Designing a minibinder against a DUF4926 protein

The target is a DUF4926 domain-containing protein from Betaproteobacteria.

Target sequence: MEIEVGKIGKIVAGQEQGCYVKVIDDEVNTGGFLILTATAPDMLAGFDSWVEDREILQRFFEEAEWLIEWERD

Starting binder sequence: SREVRERFERAREYIAVRRDRLYAAIDDPELRRRVEALERRIDELEAQGLSLEEVRRALRRVVRDFFALRDSYPGFRFLYVQ

Predicted complex (target, then binder):
Amino acid sequence: MEIEVGKIGKIVAGQEQGCYVKVIDDEVNTGGFLILTATAPDMLAGFDSWVEDREILQRFFEEAEWLIEWERD
Amino acid sequence: SREVRERFERAREYIAVRRDRLYAAIDDPELRRRVEALERRIDELEAQGLSLEEVRRALRRVVRDFFALRDSYPGFRFLYVQ
């Protein structure tokens, strides 16, 4: 599955279906990736998770069983 | 250097925001003690005069340990507000 770092995605299947997700490359601050979820598309409030690298990021999405519709450029 | 100083400031702020959320949801002296140990670890790292790459790796481990601590409290997720 393709993960679009920096874009907002709609979770159309899997855990938290109907919510929104955004992955932030956070190398400068924490050295890893932040995974934000929210019930609203503006992503102003919600929950965060953190993973240390892209391999674990992929696994996180797989374990959540997510199907994502990413925003377009 | 300024980049190193800024990296430590960001790590402290990252922990502080999330610590406050944990403390609001979980009243456990053990949690407070372990978070304080992580914060002390950041101070100790800053005193070592590490290179930027060494700082990045060491602070990544601190963040990893912080999330492991959170995961030791079942069912909890961080709530963020921008």
């Amino acid at each position: 599955m393709e993960i679009e770092v920096g874009k907002i995605g709609k979770i159309v299947a899997g855990q938290e279906q109907g919510c929104y997700v955004k992955v932030i490359d956070d190398e400068v601050n924490t050295g890893g990736f932040l995974i934000l979820t929210a019930t609203a598309p503006d992503m102003l409030a919600g929950f965060d998770s953190w993973v240390e690298d892209r391999e674990i990021l992929q696994r996180f999405f797989e374990e959540a069983e997510w199907l994502i519709e990413w925003e377009r450029d | 250097s300024r980049e190193v100083r800024e990296r430590f400031e960001r790590a402290r702020e990252y922990i502080a925001v999330r610590r406050d959320r944990l403390y609001a949801a979980i009243d456990d002296p053990e949690l407070r003690r372990r978070v304080e140990a992580l914060e002390r670890r950041i101070d100790e790292l800053e005193a070592q005069g590490l290179s930027l790459e060494e700082v990045r790796r060491a602070l990544r481990r601190v963040v990893r340990d912080f999330f492991a601590l959170r995961d030791s409290y079942p069912g909890f997720r961080f709530l963020y507000v921008q």

All structures and binding outcomes described here are computed predictions, and none has been measured.

1. The binder substitutions Arg7Lys, in helix 1, and Arg77Asn, in the C-terminal loop, are together predicted to impair binding. In the starting design, Arg7 hydrogen-bonds to the backbone of target Val28, while Arg77 forms a salt bridge with target Glu16, hydrogen-bonds to Thr37 and rests against Phe47. The mutant cannot be placed reliably on the target. Losing arginine's reach and forked hydrogen-bonding tip may matter at either site. The starting design remains the parent sequence, on which the next mutant is built.

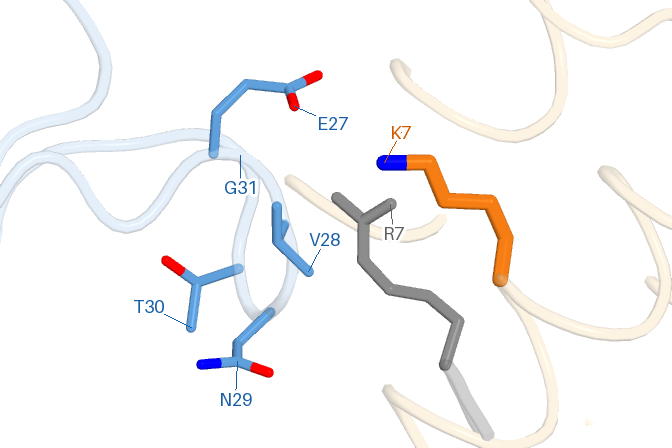
Arg7Lys is shown near target Glu27 to Gly31, with the old side chain in gray, the new one in orange and target residues in blue. Throughout, dashed lines are the polar contacts of just the one model drawn; a bond that most other predictions lack is treated as absent in the text.

2. Phe78Gly, in the binder's loop, leaves predicted binding about the same. Position 78 makes a backbone-to-backbone hydrogen bond with target Asp48, which survives removal of the ring. Binder Arg70 gains bonds to Asp48, and Tyr80 to the backbone of target Met43. Possibly offsetting this, binder Arg10 loses its hydrogen bond to target Asn29, and binder Tyr14 parts from target Leu34. The parent sequence is unchanged.

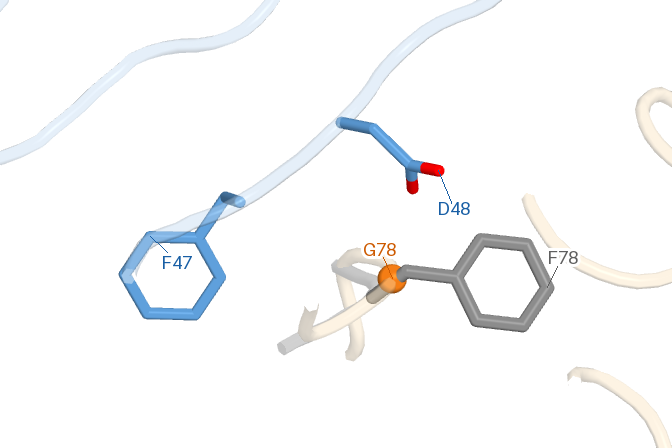
Phe78Gly is shown beside target Phe47 and Asp48.

3. With Arg10Ser in helix 1, the modelled interaction is neither stronger nor weaker. Serine's hydroxyl preserves a hydrogen bond to target Asn29, although the short side chain no longer lies against that residue. This suggests that arginine's length and charge are dispensable here. The substitution is not carried forward.

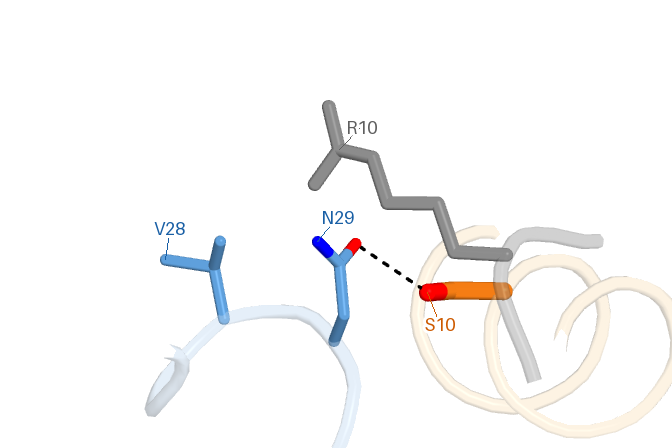
Arg10Ser appears with target Val28 and Asn29.

4. Leu59His, in helix 3, performs on a par with the parent sequence in silico. Leucine has no lasting contact with the target, whereas histidine hydrogen-bonds to the backbone of target Asn29 and touches Thr30. Binder Arg7 and Arg70 also gain salt bridges, while Tyr14 loses target Leu34. Additional contacts do not necessarily make a better design, and Leu59 stays.

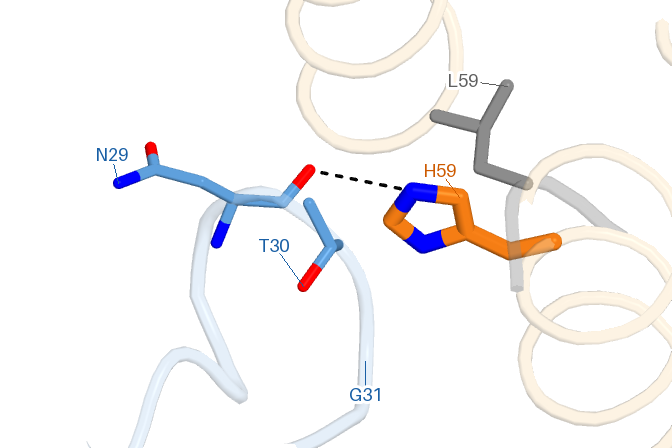
Leu59His is drawn next to target Asn29, Thr30 and Gly31.

5. Combining Arg60Tyr and Val63Ala in helix 3 is expected to hurt. Both original residues lie against target Trp50, with Arg60 also touching target Gly31 and Val63 touching Thr30. The mutant has no dependable predicted arrangement. A rigid ring may fit poorly where arginine can bend, or alanine may leave a gap beside the tryptophan, but the effects cannot be separated. Neither substitution is kept.

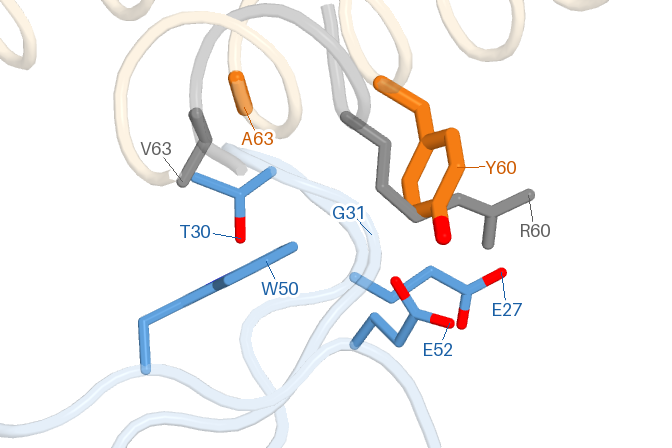
Arg60Tyr and Val63Ala are shown among target Thr30, Gly31, Trp50 and Glu52.

6. Val63Asn makes little difference to predicted binding. Asparagine gives up valine's contact with target Trp50, but stays against Thr30 and hydrogen-bonds to its backbone. Nearby, binder Tyr14 replaces Arg10 against target Asn29 and leaves Leu34. A polar bond may be compensating for lost hydrophobic contact. The parent sequence retains valine.

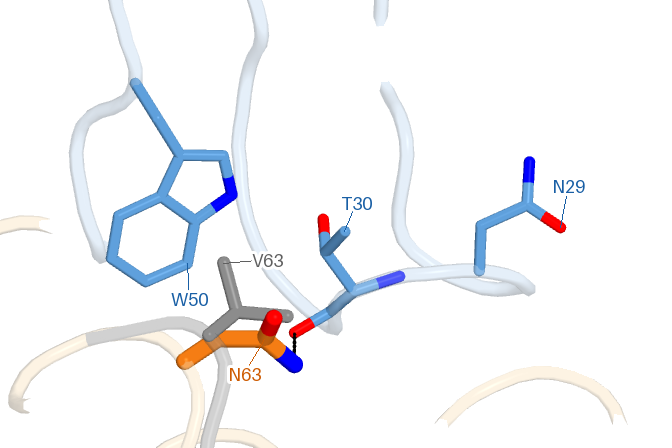
Val63Asn appears alongside target Asn29, Thr30 and Trp50.

7. The mutant carrying Arg18Leu in helix 1 and Tyr80Asp in the loop underperforms in silico. In the parent sequence, Arg18 pairs with target Asp48, and Tyr80 nestles against target Leu36 and Ala45 through Asp48, hydrogen-bonding to the backbones of Thr37 and Gly46. The mutant's placement is uncertain. Plausibly it suffers because leucine cannot form the salt bridge, or because aspartate replaces a broad ring with a negative charge near an acidic residue. Both substitutions are dropped.

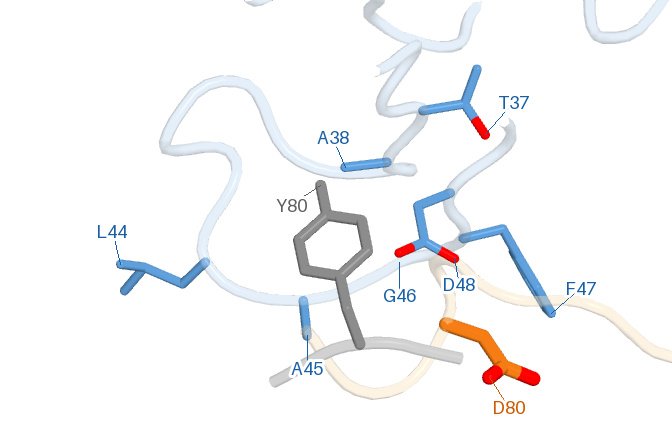
Tyr80Asp is shown near target Thr37 and Leu44 to Asp48, with the mutant laid onto the pose of the parent sequence.

8. With Tyr80Arg and Gln82Ile, both in the loop, the modelled interface deteriorates. Neither new residue holds a stable contact, so the tyrosine's packing and the backbone hydrogen bond from Gln82 to target Leu44 disappear, and the binder shifts. Binder Arg70 picks up target Asp48, apparently without making up the loss. The end of the loop seems to act as an anchor, and the parent sequence stands.

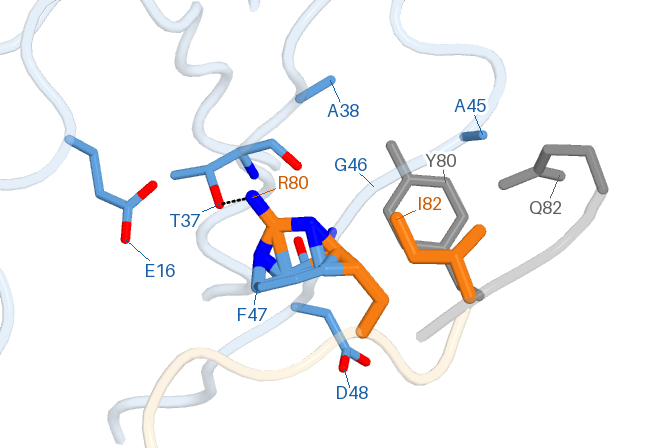
Tyr80Arg and Gln82Ile are shown near target Thr37 and Ala45 to Asp48, with the old binder laid onto the new pose.

9. Arg56Lys in helix 3 and Leu79Glu in the loop are together predicted to improve binding. Arg56 only grazes target Glu27, whereas lysine forms a salt bridge with it, as binder Arg7 now does too. Glu79 lies against target Phe47 as leucine does, and binder Tyr80 gains contact with target Met43, although Tyr14 loses target Leu34. Better charge pairing around Glu27 is a reasonable explanation, but neither substitution is tested alone. This mutant becomes the parent sequence.

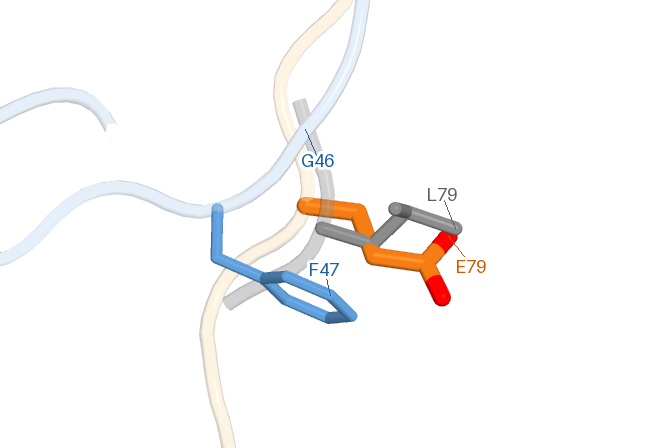
Leu79Glu is drawn beside target Gly46 and Phe47.

10. The modelled interaction gets weaker with Tyr80Leu. Leucine still touches target Leu36, Ala45, Gly46 and Phe47, but it no longer reaches Met43, and the hydrogen bonds to the Met43 and Gly46 backbones are gone. Binder Glu79 also comes away from Phe47. Hydrophobicity alone appears insufficient at a site that accommodates tyrosine's long ring and hydroxyl. Tyr80 is retained.

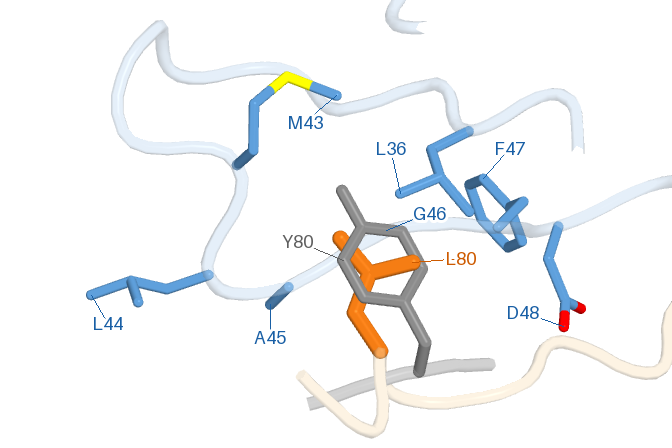
Tyr80Leu appears with target Leu36 and Met43 to Asp48.

11. Phe78Gly, now made alongside Lys56 and Glu79, is expected to help. The backbone hydrogen bond to target Asp48 again persists, and binder Arg70 again engages both the carboxylate and the backbone of Asp48. Glycine's small size or flexibility may let the arginine settle there. Unlike in mutant 2, no contacts are lost in exchange, which may explain why the same substitution fares differently in this background. Gly78 joins the parent sequence.

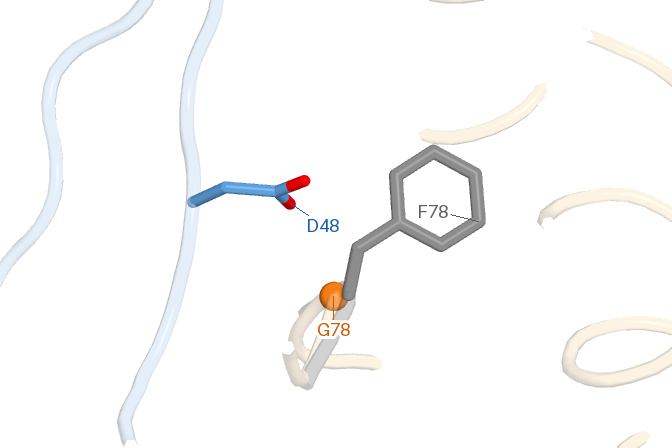
Phe78Gly is shown next to target Asp48.

12. Arg64Pro, in helix 3, is predicted to impair binding severely. Arginine lies against target Trp50 and forms a salt bridge with Glu52, and no trustworthy complex emerges for the mutant. Proline lacks both the charge and the backbone amide hydrogen that a helix needs, so it probably also disturbs neighbouring binder residues that face Trp50. It is rejected.

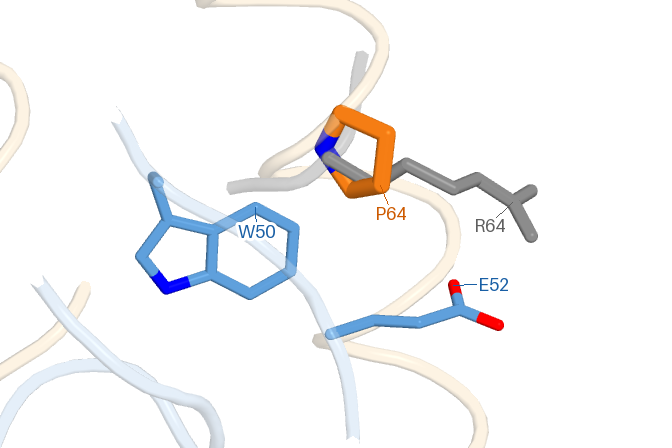
Arg64Pro is drawn with target Trp50 and Glu52.

13. Arg70Lys, also in helix 3, underperforms by a wide margin in silico. Lysine keeps both the salt bridge and the backbone hydrogen bond with target Asp48. Elsewhere, binder Phe67 gains target Ser49, and binder Arg60 loses target Gly31. These small differences do not explain so large an effect. Arg70 remains in the parent sequence.

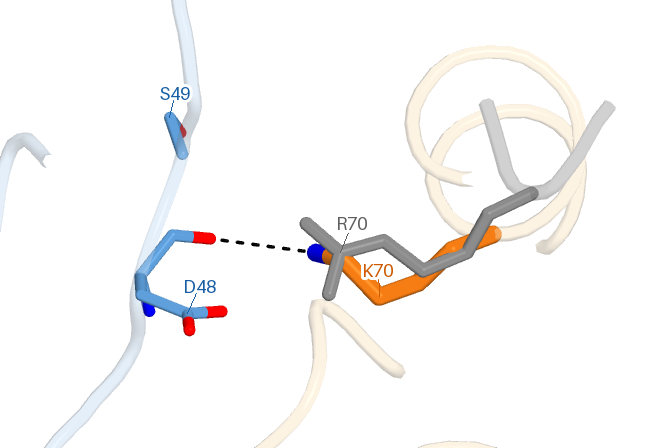
Arg70Lys appears beside target Asp48 and Ser49.

14. With Lys56His and Glu79Arg, the modelled interface deteriorates sharply. Lys56 only brushes target Glu27 in the current parent sequence, and histidine makes no persistent contact. Arg79 still rests on target Phe47. Binder Arg7, however, trades its salt bridge and backbone hydrogen bond with Glu27 for a bond to the backbone of target Asn29. Disengagement from Glu27 may contribute, as may placing another positive charge near binder Arg77. Neither substitution is adopted.

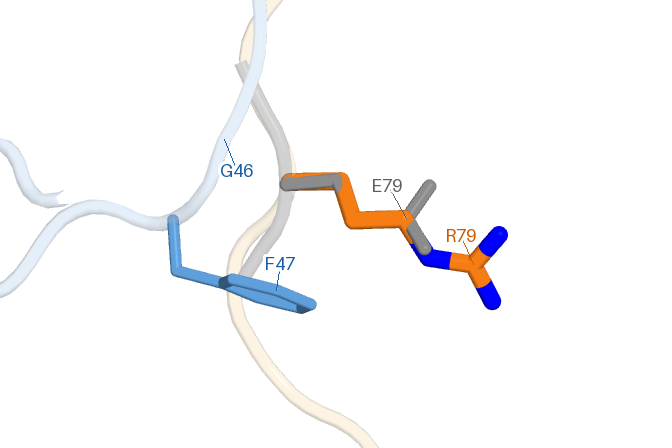
Glu79Arg is shown with target Gly46 and Phe47.

15. Tyr14Phe, in helix 1, makes the modelled interaction much stronger. The ring keeps its contact with target Thr30 and now also reaches Leu34. Since only a hydroxyl is removed, a likely reading is that this polar group is awkward to bury near leucine and the methyl group of threonine, and that the plain ring sits more comfortably. Phe14 is carried forward.

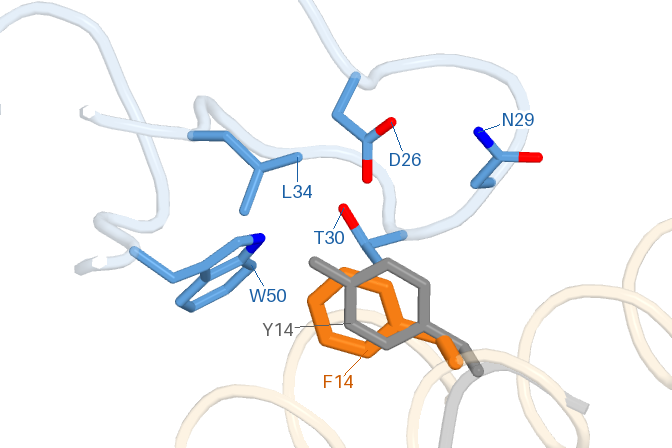
Tyr14Phe is drawn among target Asn29, Thr30, Leu34 and Trp50.

16. Val63Met with Arg70Lys is expected to hurt considerably. Methionine touches target Thr30 and Trp50 just as valine does, but Lys70 now scarcely reaches target Asp48. Among other rearrangements, binder Lys56 loses its salt bridge to target Glu27. Because Arg70Lys alone is very damaging in mutant 13, it is the likelier cause, and methionine's own effect remains unknown. The parent sequence is kept.

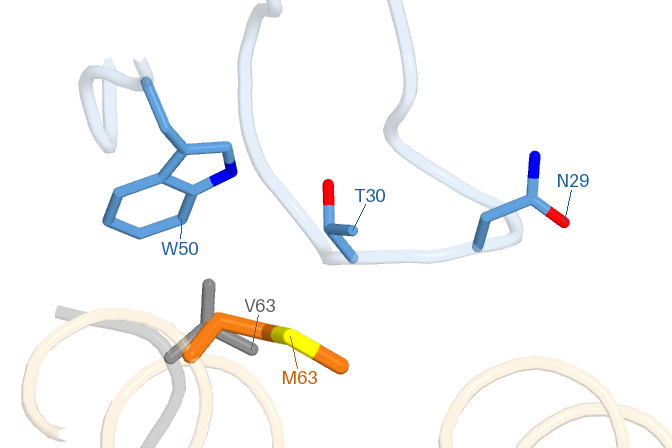
Val63Met appears near target Asn29, Thr30 and Trp50.

17. The mutant with Phe14Val and Glu79Pro outperforms the parent sequence in silico. Valine touches target Asn29 and Thr30 but not Leu34, and proline only skims target Gly46 and Phe47. Binder Arg60 gains a salt bridge with target Glu52, while binder Lys56 loses its bridge to Glu27 and Arg7 leaves target Val28. The contacts do not clearly account for the gain. Proline might stiffen the loop in a suitable shape, though its effect cannot be separated from valine's. Both substitutions are kept.

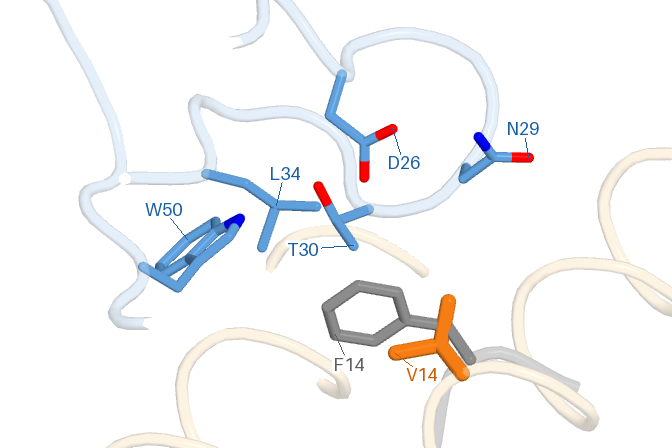
Phe14Val is shown with target Asn29, Thr30, Leu34 and Trp50.

The best design overall is mutant 17, which is predicted to bind far better than the starting design and has a confidently modelled interface. It differs from the start by Tyr14Val, Arg56Lys, Phe78Gly and Leu79Pro.

Final binder sequence: SREVRERFERAREVIAVRRDRLYAAIDDPELRRRVEALERRIDELEAQGLSLEEVKRALRRVVRDFFALRDSYPGFRGPYVQ

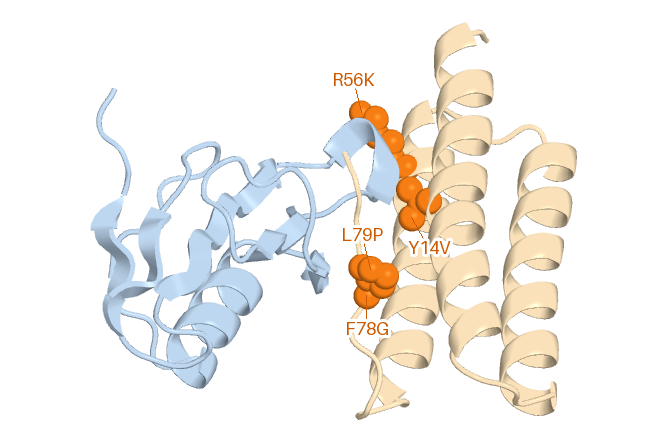
The whole final complex is shown with the target in pale blue, the binder in pale orange and the side chains that differ from the start as orange spheres.

The predictions favor a binder whose loop pairs backbone to backbone with the target, joining positions 78, 80 and 82 to target Asp48, Gly46 and Leu44. Tyrosine is preferred at 80, where it offers both broad packing and a hydroxyl. Position 78 needs no side chain, and glycine there is neutral or helpful depending on the background. Glutamate and proline at 79, like lysine at 56, appear in improved mutants, but only with a second substitution.

They also favor arginines facing the target's acidic residues: binder Arg18 and Arg70 at Asp48, Arg7 at Glu27, Arg60 at Glu52 and Arg77 at Glu16. Target Trp50 is covered by an intact helix 3, through Val63, Phe67 and the long side chains of Arg60 and Arg64. At binder position 14, near target Thr30, a nonpolar side chain is preferred: phenylalanine does much better than tyrosine, and valine serves well alongside Pro79. Positions 10, 59 and 63 each tolerate a polar replacement that hydrogen-bonds to the target.

The predictions argue against proline at 64, lysine in place of Arg70 despite its matching charge, and leucine at 80. Charged residues at 80 and the paired replacements at 7 and 77, at 60 and 63, and of Lys56 and Glu79 by histidine and arginine also look unfavorable, though in those mutants no single substitution can be blamed.